# Shaping a minibinder against a GTP pyrophosphokinase

Our target was a GTP pyrophosphokinase from the Terrabacteria group, possibly just one domain of the enzyme. The site was a largely helical surface, with hydrophobic side chains bordered by loops and charged residues.

Here is the target sequence: MVEDTGATLDDLRAAGISDEVIEAARLLTHDPTVPYMEYVRRIKTNQIARAVKLADLEHNSDLSRLPEVTESDLERLEKYQKAMAELS

And here is the 82-residue minibinder we started from: SLSEEEMREKLEKAEDKLEKYEEELEKKMKKAKGKEKKKVKALLAFARVIQFMLQEIMKNGPSEDEVKRLMAAVKILASLMN

Modelled complex:
Amino acid sequence: MVEDTGATLDDLRAAGISDEVIEAARLLTHDPTVPYMEYVRRIKTNQIARAVKLADLEHNSDLSRLPEVTESDLERLEKYQKAMAELS
Amino acid sequence: SLSEEEMREKLEKAEDKLEKYEEELEKKMKKAKGKEKKKVKALLAFARVIQFMLQEIMKNGPSEDEVKRLMAAVKILASLMN
Repeated sequence: MVEDTGATLDDLRAAGISDEVIEAARLLTHDPTVPYMEYVRRIKTNQIARAVKLADLEHNSDLSRLPEVTESDLERLEKYQKAMAELS
Repeated sequence: SLSEEEMREKLEKAEDKLEKYEEELEKKMKKAKGKEKKKVKALLAFARVIQFMLQEIMKNGPSEDEVKRLMAAVKILASLMN
């Protein structure tokens, strides 16, 4: 988060933003060079990040939003379900 | 000092802003590449954490300190988006 946006830790802390919140935002930012399930396991270590990611996964697992469900959509759903199981 | 009703009104206005910021960031995500995409991903993650905080404050009964910190976080998000 800090490295990618230009925000400084000093600015965030001066605003009263807790270290747990700052870390949650960092963990939720997926670096595509990190394997997806490793990214998910790192999120598990922070209670805020875990709650945010679960809400995101529930939203993205709703296939009724899609006009046509493809094989790629089903592969993504399987990935999301595995992630939700890991975070539960 | 602010009443609970006044605090909830501020939080609802902040929620409206956050929803608009998230929509804007999602649109930018579709177009962004490289370094800009990394920035947009980080901003969207931050926005979603702020939204979670807002919902927890609303649920648990807001305090002035919590509302002040939430508003500051929203201002930082807006600043980083420009």

Every structure was computed, and every statement about binding was inferred from those models rather than measured. The binder faced the site with its second and third helices. A script chose replacements in the binder, and each design was compared with the baseline, the best design up to that point.

## 1. p.Leu80Met

We began with p.Leu80Met, which was predicted to strengthen binding. On helix 3, leucine had rested against the target's Thr5 and Ala7, whereas methionine met Thr8. Binder Phe46 also reached target Leu12, among other gains and losses. The flexible methionine may have let the helices settle more comfortably. This became the baseline.

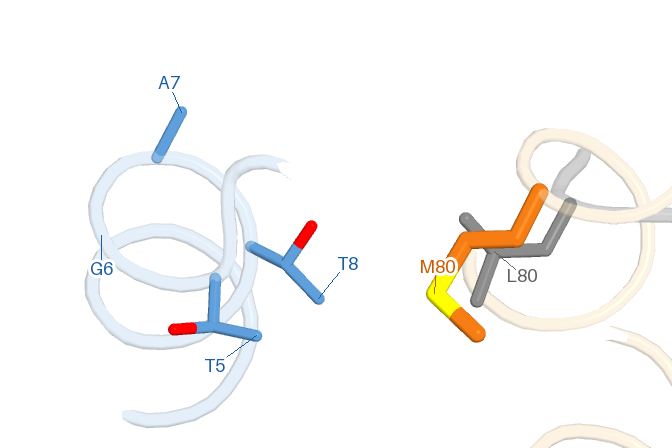
The p.Leu80Met replacement near target Thr5, Ala7 and Thr8, with the old side chain gray, the new one orange and target residues blue. Only one of the repeated predictions is pictured each time, with dashes for its possible hydrogen bonds; some don't hold up in repeat predictions, and the text doesn't count them.

## 2. p.Ala42Phe, p.Ala45Gln, p.Gln51Arg and p.Phe52Tyr

Together, p.Ala42Phe, p.Ala45Gln, p.Gln51Arg and p.Phe52Tyr, all on helix 2, were predicted to strengthen binding. Alanine at binder position 42 had touched only target Met1; phenylalanine spread across Thr8, Leu9, Leu12, Ala25 and Arg26. Binder Gln45 still met target Leu28 and Thr29, and Tyr52 still met target Ile48, Ala51 and Val52. Position 51 had no lasting partner before or after.

Covering hydrophobic surface with the new ring was a plausible explanation, although no replacement was tested alone. All four were carried forward.

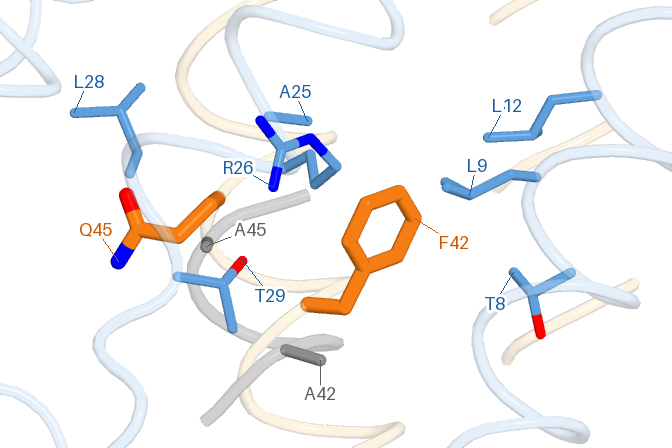
The p.Ala42Phe and p.Ala45Gln replacements with target Leu9, Leu12, Ala25, Arg26, Leu28 and Thr29.

## 3. p.Lys35Arg, p.Phe46Leu, p.Tyr52Gly and p.Met80Ser

Combining p.Lys35Arg, p.Phe46Leu, p.Tyr52Gly and p.Met80Ser was predicted to weaken binding greatly. Binder Arg35 formed a salt bridge to target Asp4, and Leu46 kept target Leu12 while trading Ile17 and Val21 for Ala25. However, the binder's Gly52 and Ser80 lost their hold on the target. The missing packing, along with glycine's tendency to loosen helices, probably outweighed the new charge pair. The baseline stood.

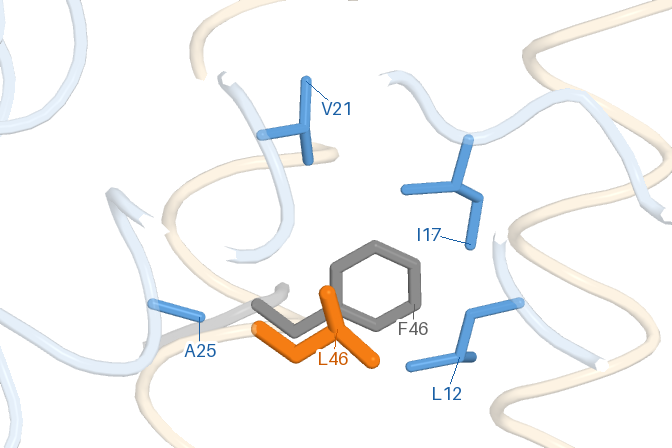
The p.Phe46Leu replacement with target Leu12, Ile17, Val21 and Ala25.

## 4. p.Arg48Lys and p.Ile50Phe

With p.Arg48Lys and p.Ile50Phe, the model predicted stronger binding. On helix 2, lysine preserved arginine's salt bridge to target Asp56, and phenylalanine reached target Leu12 where isoleucine had found no stable partner. The binder also shifted: its Phe46 gained target Leu9 and Ile22 but left Ile17, while its Phe42 left Thr8 and Leu12. The added ring may have improved the hydrophobic fit, but the replacements were never separated. Both joined the baseline.

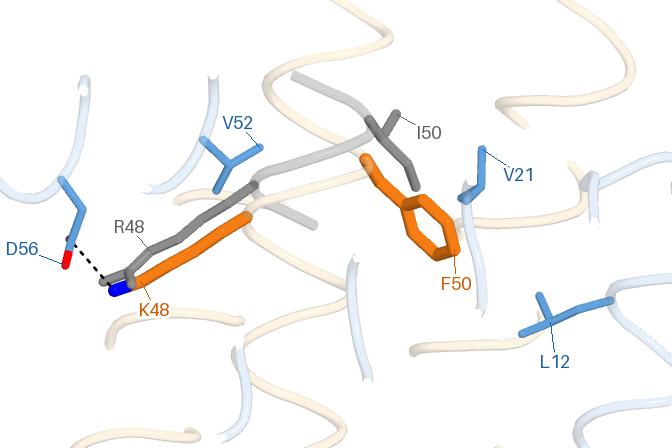
The p.Arg48Lys and p.Ile50Phe replacements with target Leu12, Val21, Val52 and Asp56.

## 5. p.Phe46Leu

On its own, p.Phe46Leu was predicted to leave binding essentially unchanged. Phenylalanine had touched the target's Leu9, Leu12, Ile22 and Ala25, and leucine retained only Ala25. The contacts did not explain this tolerance, though neighbouring binder rings may have covered enough of the patch. Phenylalanine stayed.

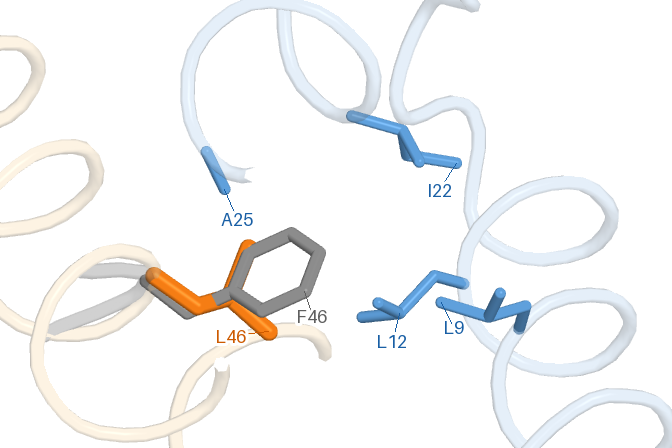
The p.Phe46Leu replacement with target Leu9, Leu12, Ile22 and Ala25.

## 6. p.Ile76Trp

Next came p.Ile76Trp, with little predicted effect on binding. Isoleucine on helix 3 had lain against target Asp11 and Leu12. Tryptophan packed against Leu9 and Leu12 and hydrogen-bonded to the backbone of target Thr8. There was apparently room for a larger hydrophobic group, but no net reward, and the baseline kept isoleucine.

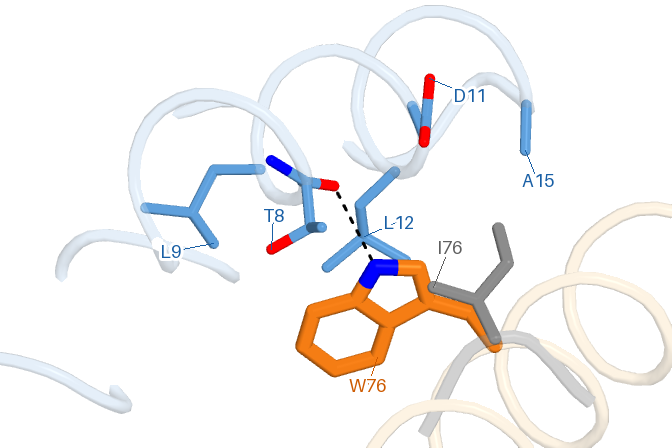
The p.Ile76Trp replacement with target Thr8, Leu9, Asp11 and Leu12.

## 7. p.Lys41Pro and p.Gln45Leu

The pair p.Lys41Pro and p.Gln45Leu was predicted to weaken binding sharply. Binder Lys41 had hydrogen-bonded to the backbone of target His30, and proline could not. Binder Leu45 kept target Leu28 and Thr29 but lost Ala25, while Phe42 slipped off target Ala25 and Arg26. Proline disrupts a helix's own hydrogen bonding, making it a likely, though unproven, cause. Neither replacement was kept.

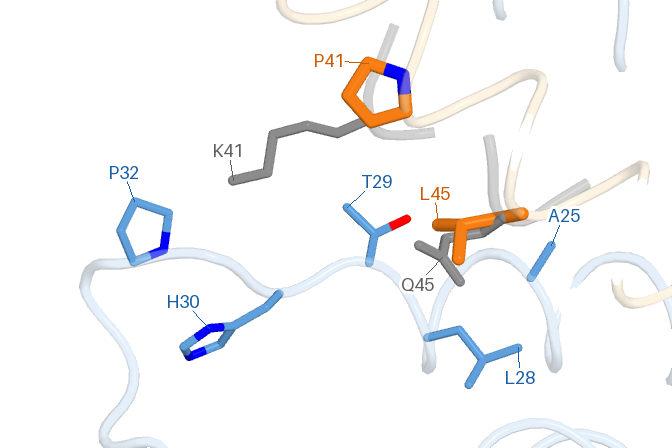
The p.Gln45Leu and p.Lys41Pro replacements with target Ala25, Leu28, Thr29 and His30.

## 8. p.Met53Tyr

Introducing p.Met53Tyr on helix 2 was predicted to weaken binding. Methionine had packed against target Val21, whereas tyrosine found no consistent partner, and contacts along binder helix 3 rearranged. A rigid ring with a polar tip may have fitted poorly where a pliable chain had sat. Methionine remained.

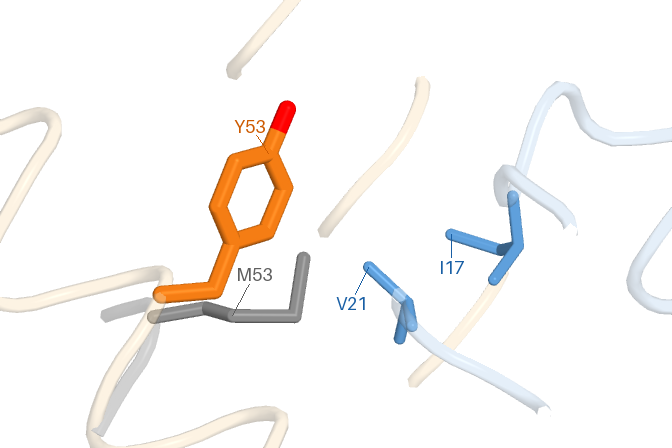
The p.Met53Tyr replacement with target Ile17 and Val21.

## 9. p.Glu36Arg

Predicted binding hardly moved with p.Glu36Arg. Neither side chain at this helix 2 position engaged the target, which probably explained why reversing the charge mattered so little. The baseline was unchanged.

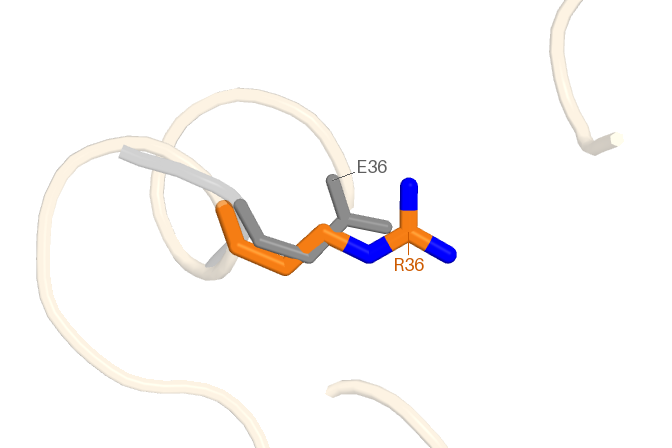
The p.Glu36Arg replacement, with no target residue close enough to be drawn.

## 10. p.Ile76Ser

For p.Ile76Ser, the prediction was weaker binding. Isoleucine had packed against target Asp11 and Leu12, but serine only grazed them and Ala15. Binder Ala72 and Met80 picked up contacts, apparently without compensating. Taken with the tolerated tryptophan, this suggested that position 76 needed hydrophobic bulk more than one exact shape. We kept isoleucine.

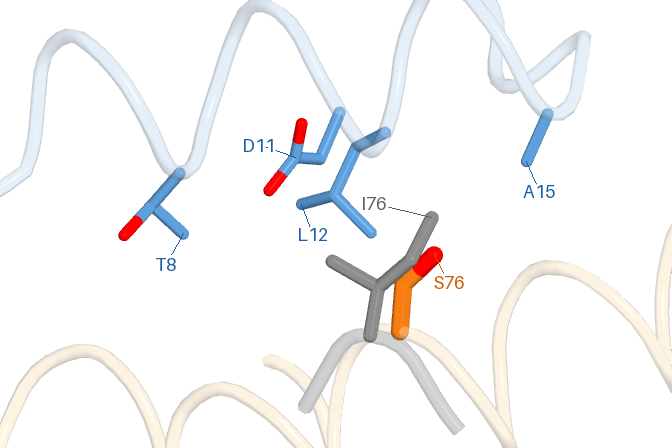
The p.Ile76Ser replacement with target Asp11, Leu12 and Ala15.

## 11. p.Gln45Thr and p.Phe46Ile

A design carrying p.Gln45Thr and p.Phe46Ile was predicted to weaken binding substantially. Threonine lost target Thr29, and isoleucine merely brushed target Leu9, Leu12 and Ala25. The hydrogen bond from binder Lys41 disappeared, and binder Phe42 again left target Ala25 and Arg26.

Since leucine had been tolerated at position 46, losing the ring seemed an insufficient explanation. Both new residues branch close to the backbone, which may have strained the helix or its fit. The baseline stood.

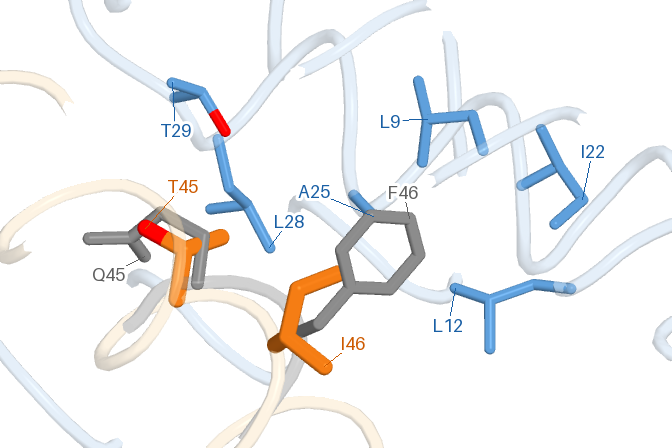
The p.Gln45Thr and p.Phe46Ile replacements with target Leu9, Leu12, Ala25, Leu28 and Thr29.

## 12. p.Arg69Tyr and p.Ala73Gly

On helix 3, p.Arg69Tyr with p.Ala73Gly was predicted to weaken binding. Arginine had touched target Gly16; tyrosine packed against Ile17 and hydrogen-bonded to Ser18, including its backbone. Glycine gave up most of alanine's contact with target Ile17, and binder Phe46 lost target Leu9 and Ile22. A looser helix or the altered packing may have outweighed the new hydrogen bonds. Both replacements were dropped.

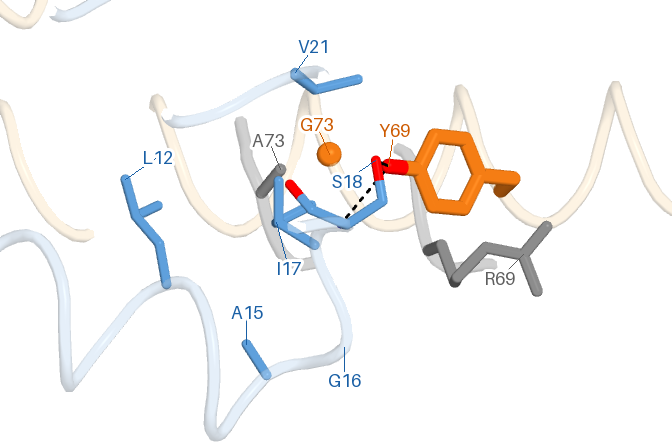
The p.Arg69Tyr and p.Ala73Gly replacements with target Gly16, Ile17 and Ser18.

## 13. p.Glu36Arg and p.Met53Leu

Pairing p.Glu36Arg with p.Met53Leu was predicted to leave binding much as it was. Binder position 36 again stayed clear of the target, and leucine preserved methionine's contact with target Val21. Given the earlier tyrosine result, an aliphatic chain seemed to suit this spot. The baseline did not change.

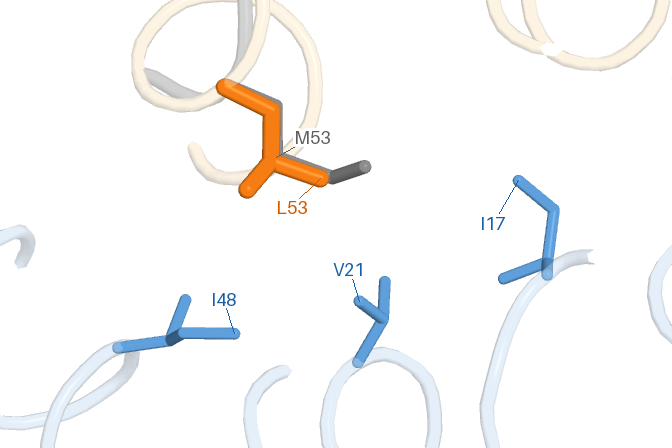
The p.Met53Leu replacement with target Ile17, Val21 and Ile48.

## 14. p.Phe42Ser, p.Phe50Leu, p.Tyr52Gln and p.Ile76Lys

Much weaker binding was predicted for p.Phe42Ser, p.Phe50Leu, p.Tyr52Gln and p.Ile76Lys together. Binder Ser42 met only target Thr8, abandoning Leu9, Ala25 and Arg26. The binder's Leu50 and Lys76 both lost target Leu12, and its Gln52 lost target Ile48. Stripping away aromatic rings and adding polar groups probably left the hydrophobic site poorly covered, though no single replacement could be blamed. None was kept.

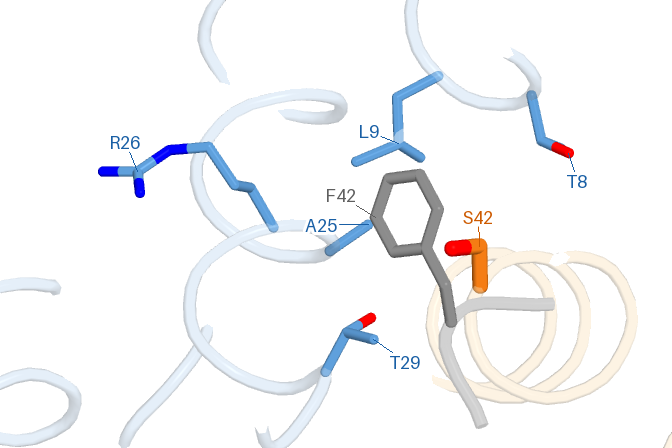
The p.Phe42Ser replacement with target Thr8, Leu9, Ala25 and Arg26.

## 15. p.Tyr52Ile and p.Arg69Asn

The combination of p.Tyr52Ile and p.Arg69Asn was predicted to weaken binding. Tyrosine had spanned the target's Ile48, Ala51 and Val52, but isoleucine reached only Val52. Binder Asn69 moved from target Gly16 to Ala15. Hydrophobicity without a ring's breadth may have been insufficient at position 52, although the asparagine could also have contributed. The baseline held.

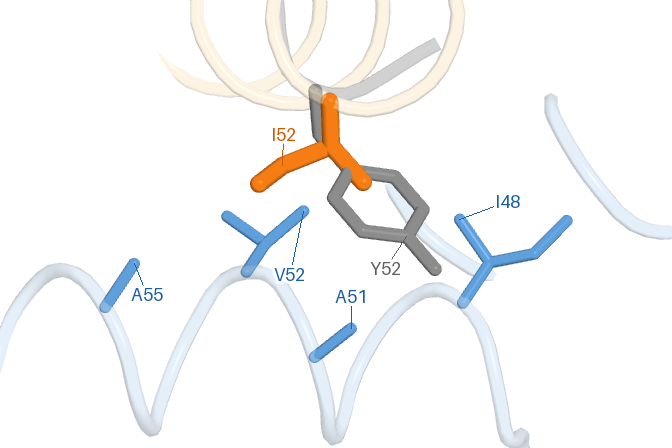
The p.Tyr52Ile replacement with target Ile48, Ala51 and Val52.

## 16. p.Gln45Ala

Restoring the starting residue with p.Gln45Ala was predicted to make little difference to binding. Alanine kept target Ala25 and Leu28, and binder Phe42 took over the contact with target Thr29. Glutamine therefore seemed dispensable here, and a small, helix-friendly residue sufficient. The baseline nevertheless retained Gln45.

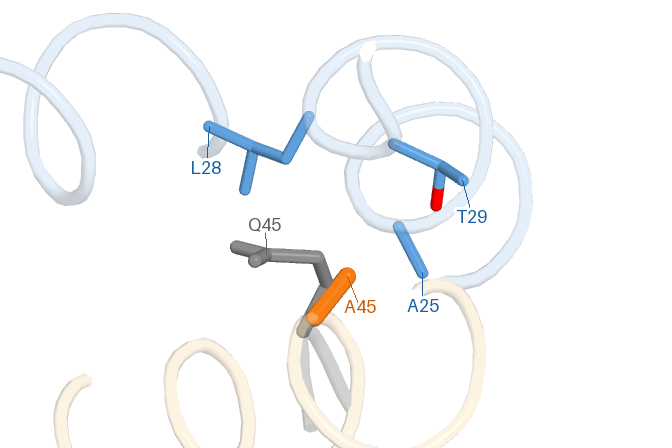
The p.Gln45Ala replacement with target Ala25, Leu28 and Thr29.

## What this target wanted from a binder

The best design overall was design 4, carrying p.Ala42Phe, p.Ala45Gln, p.Arg48Lys, p.Ile50Phe, p.Gln51Arg, p.Phe52Tyr and p.Leu80Met. It was predicted to bind far more strongly than the starting design, with a confidently modelled interface.

Here is its sequence: SLSEEEMREKLEKAEDKLEKYEEELEKKMKKAKGKEKKKVKFLLQFAKVFRYMLQEIMKNGPSEDEVKRLMAAVKILASMMN

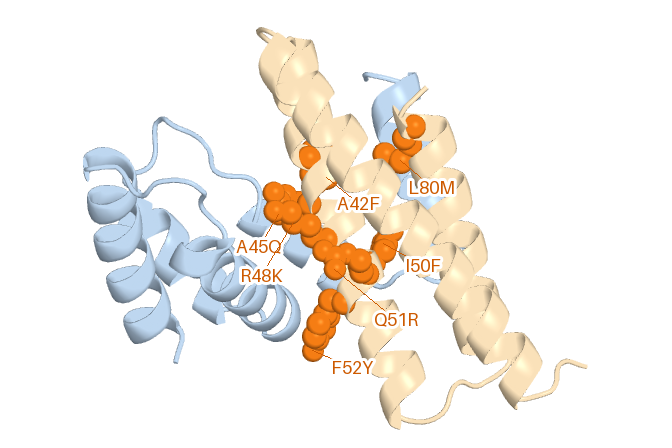
The final complex, with the target pale blue, the binder pale orange and side chains that differ from the start as orange spheres.

The predictions favored broad hydrophobic coverage from helix 2. The binder's Phe42, Phe46 and Phe50 covered the target's Leu9, Leu12, Ile22 and Ala25, although leucine also served at position 46. An aromatic ring at binder position 52 spanned target Ile48, Ala51 and Val52, while methionine or leucine at 53 suited target Val21. On helix 3, the models favored a bulky hydrophobic residue at 76 against target Leu12, and methionine at 80 against target Thr8.

Around that core, the favored design kept a positive charge at binder position 48 for target Asp56, Lys41 for the backbone of target His30, and Arg69 and Ala73 against the target's Gly16 and Ile17. Binder position 45 accepted glutamine or alanine.

The predictions argued against serine at binder position 76 and tyrosine at 53. Less directly, because these came in combinations, they argued against proline or glycine in the contacting helices, threonine and isoleucine together at 45 and 46, and trading hydrophobic packing for extra polar contacts.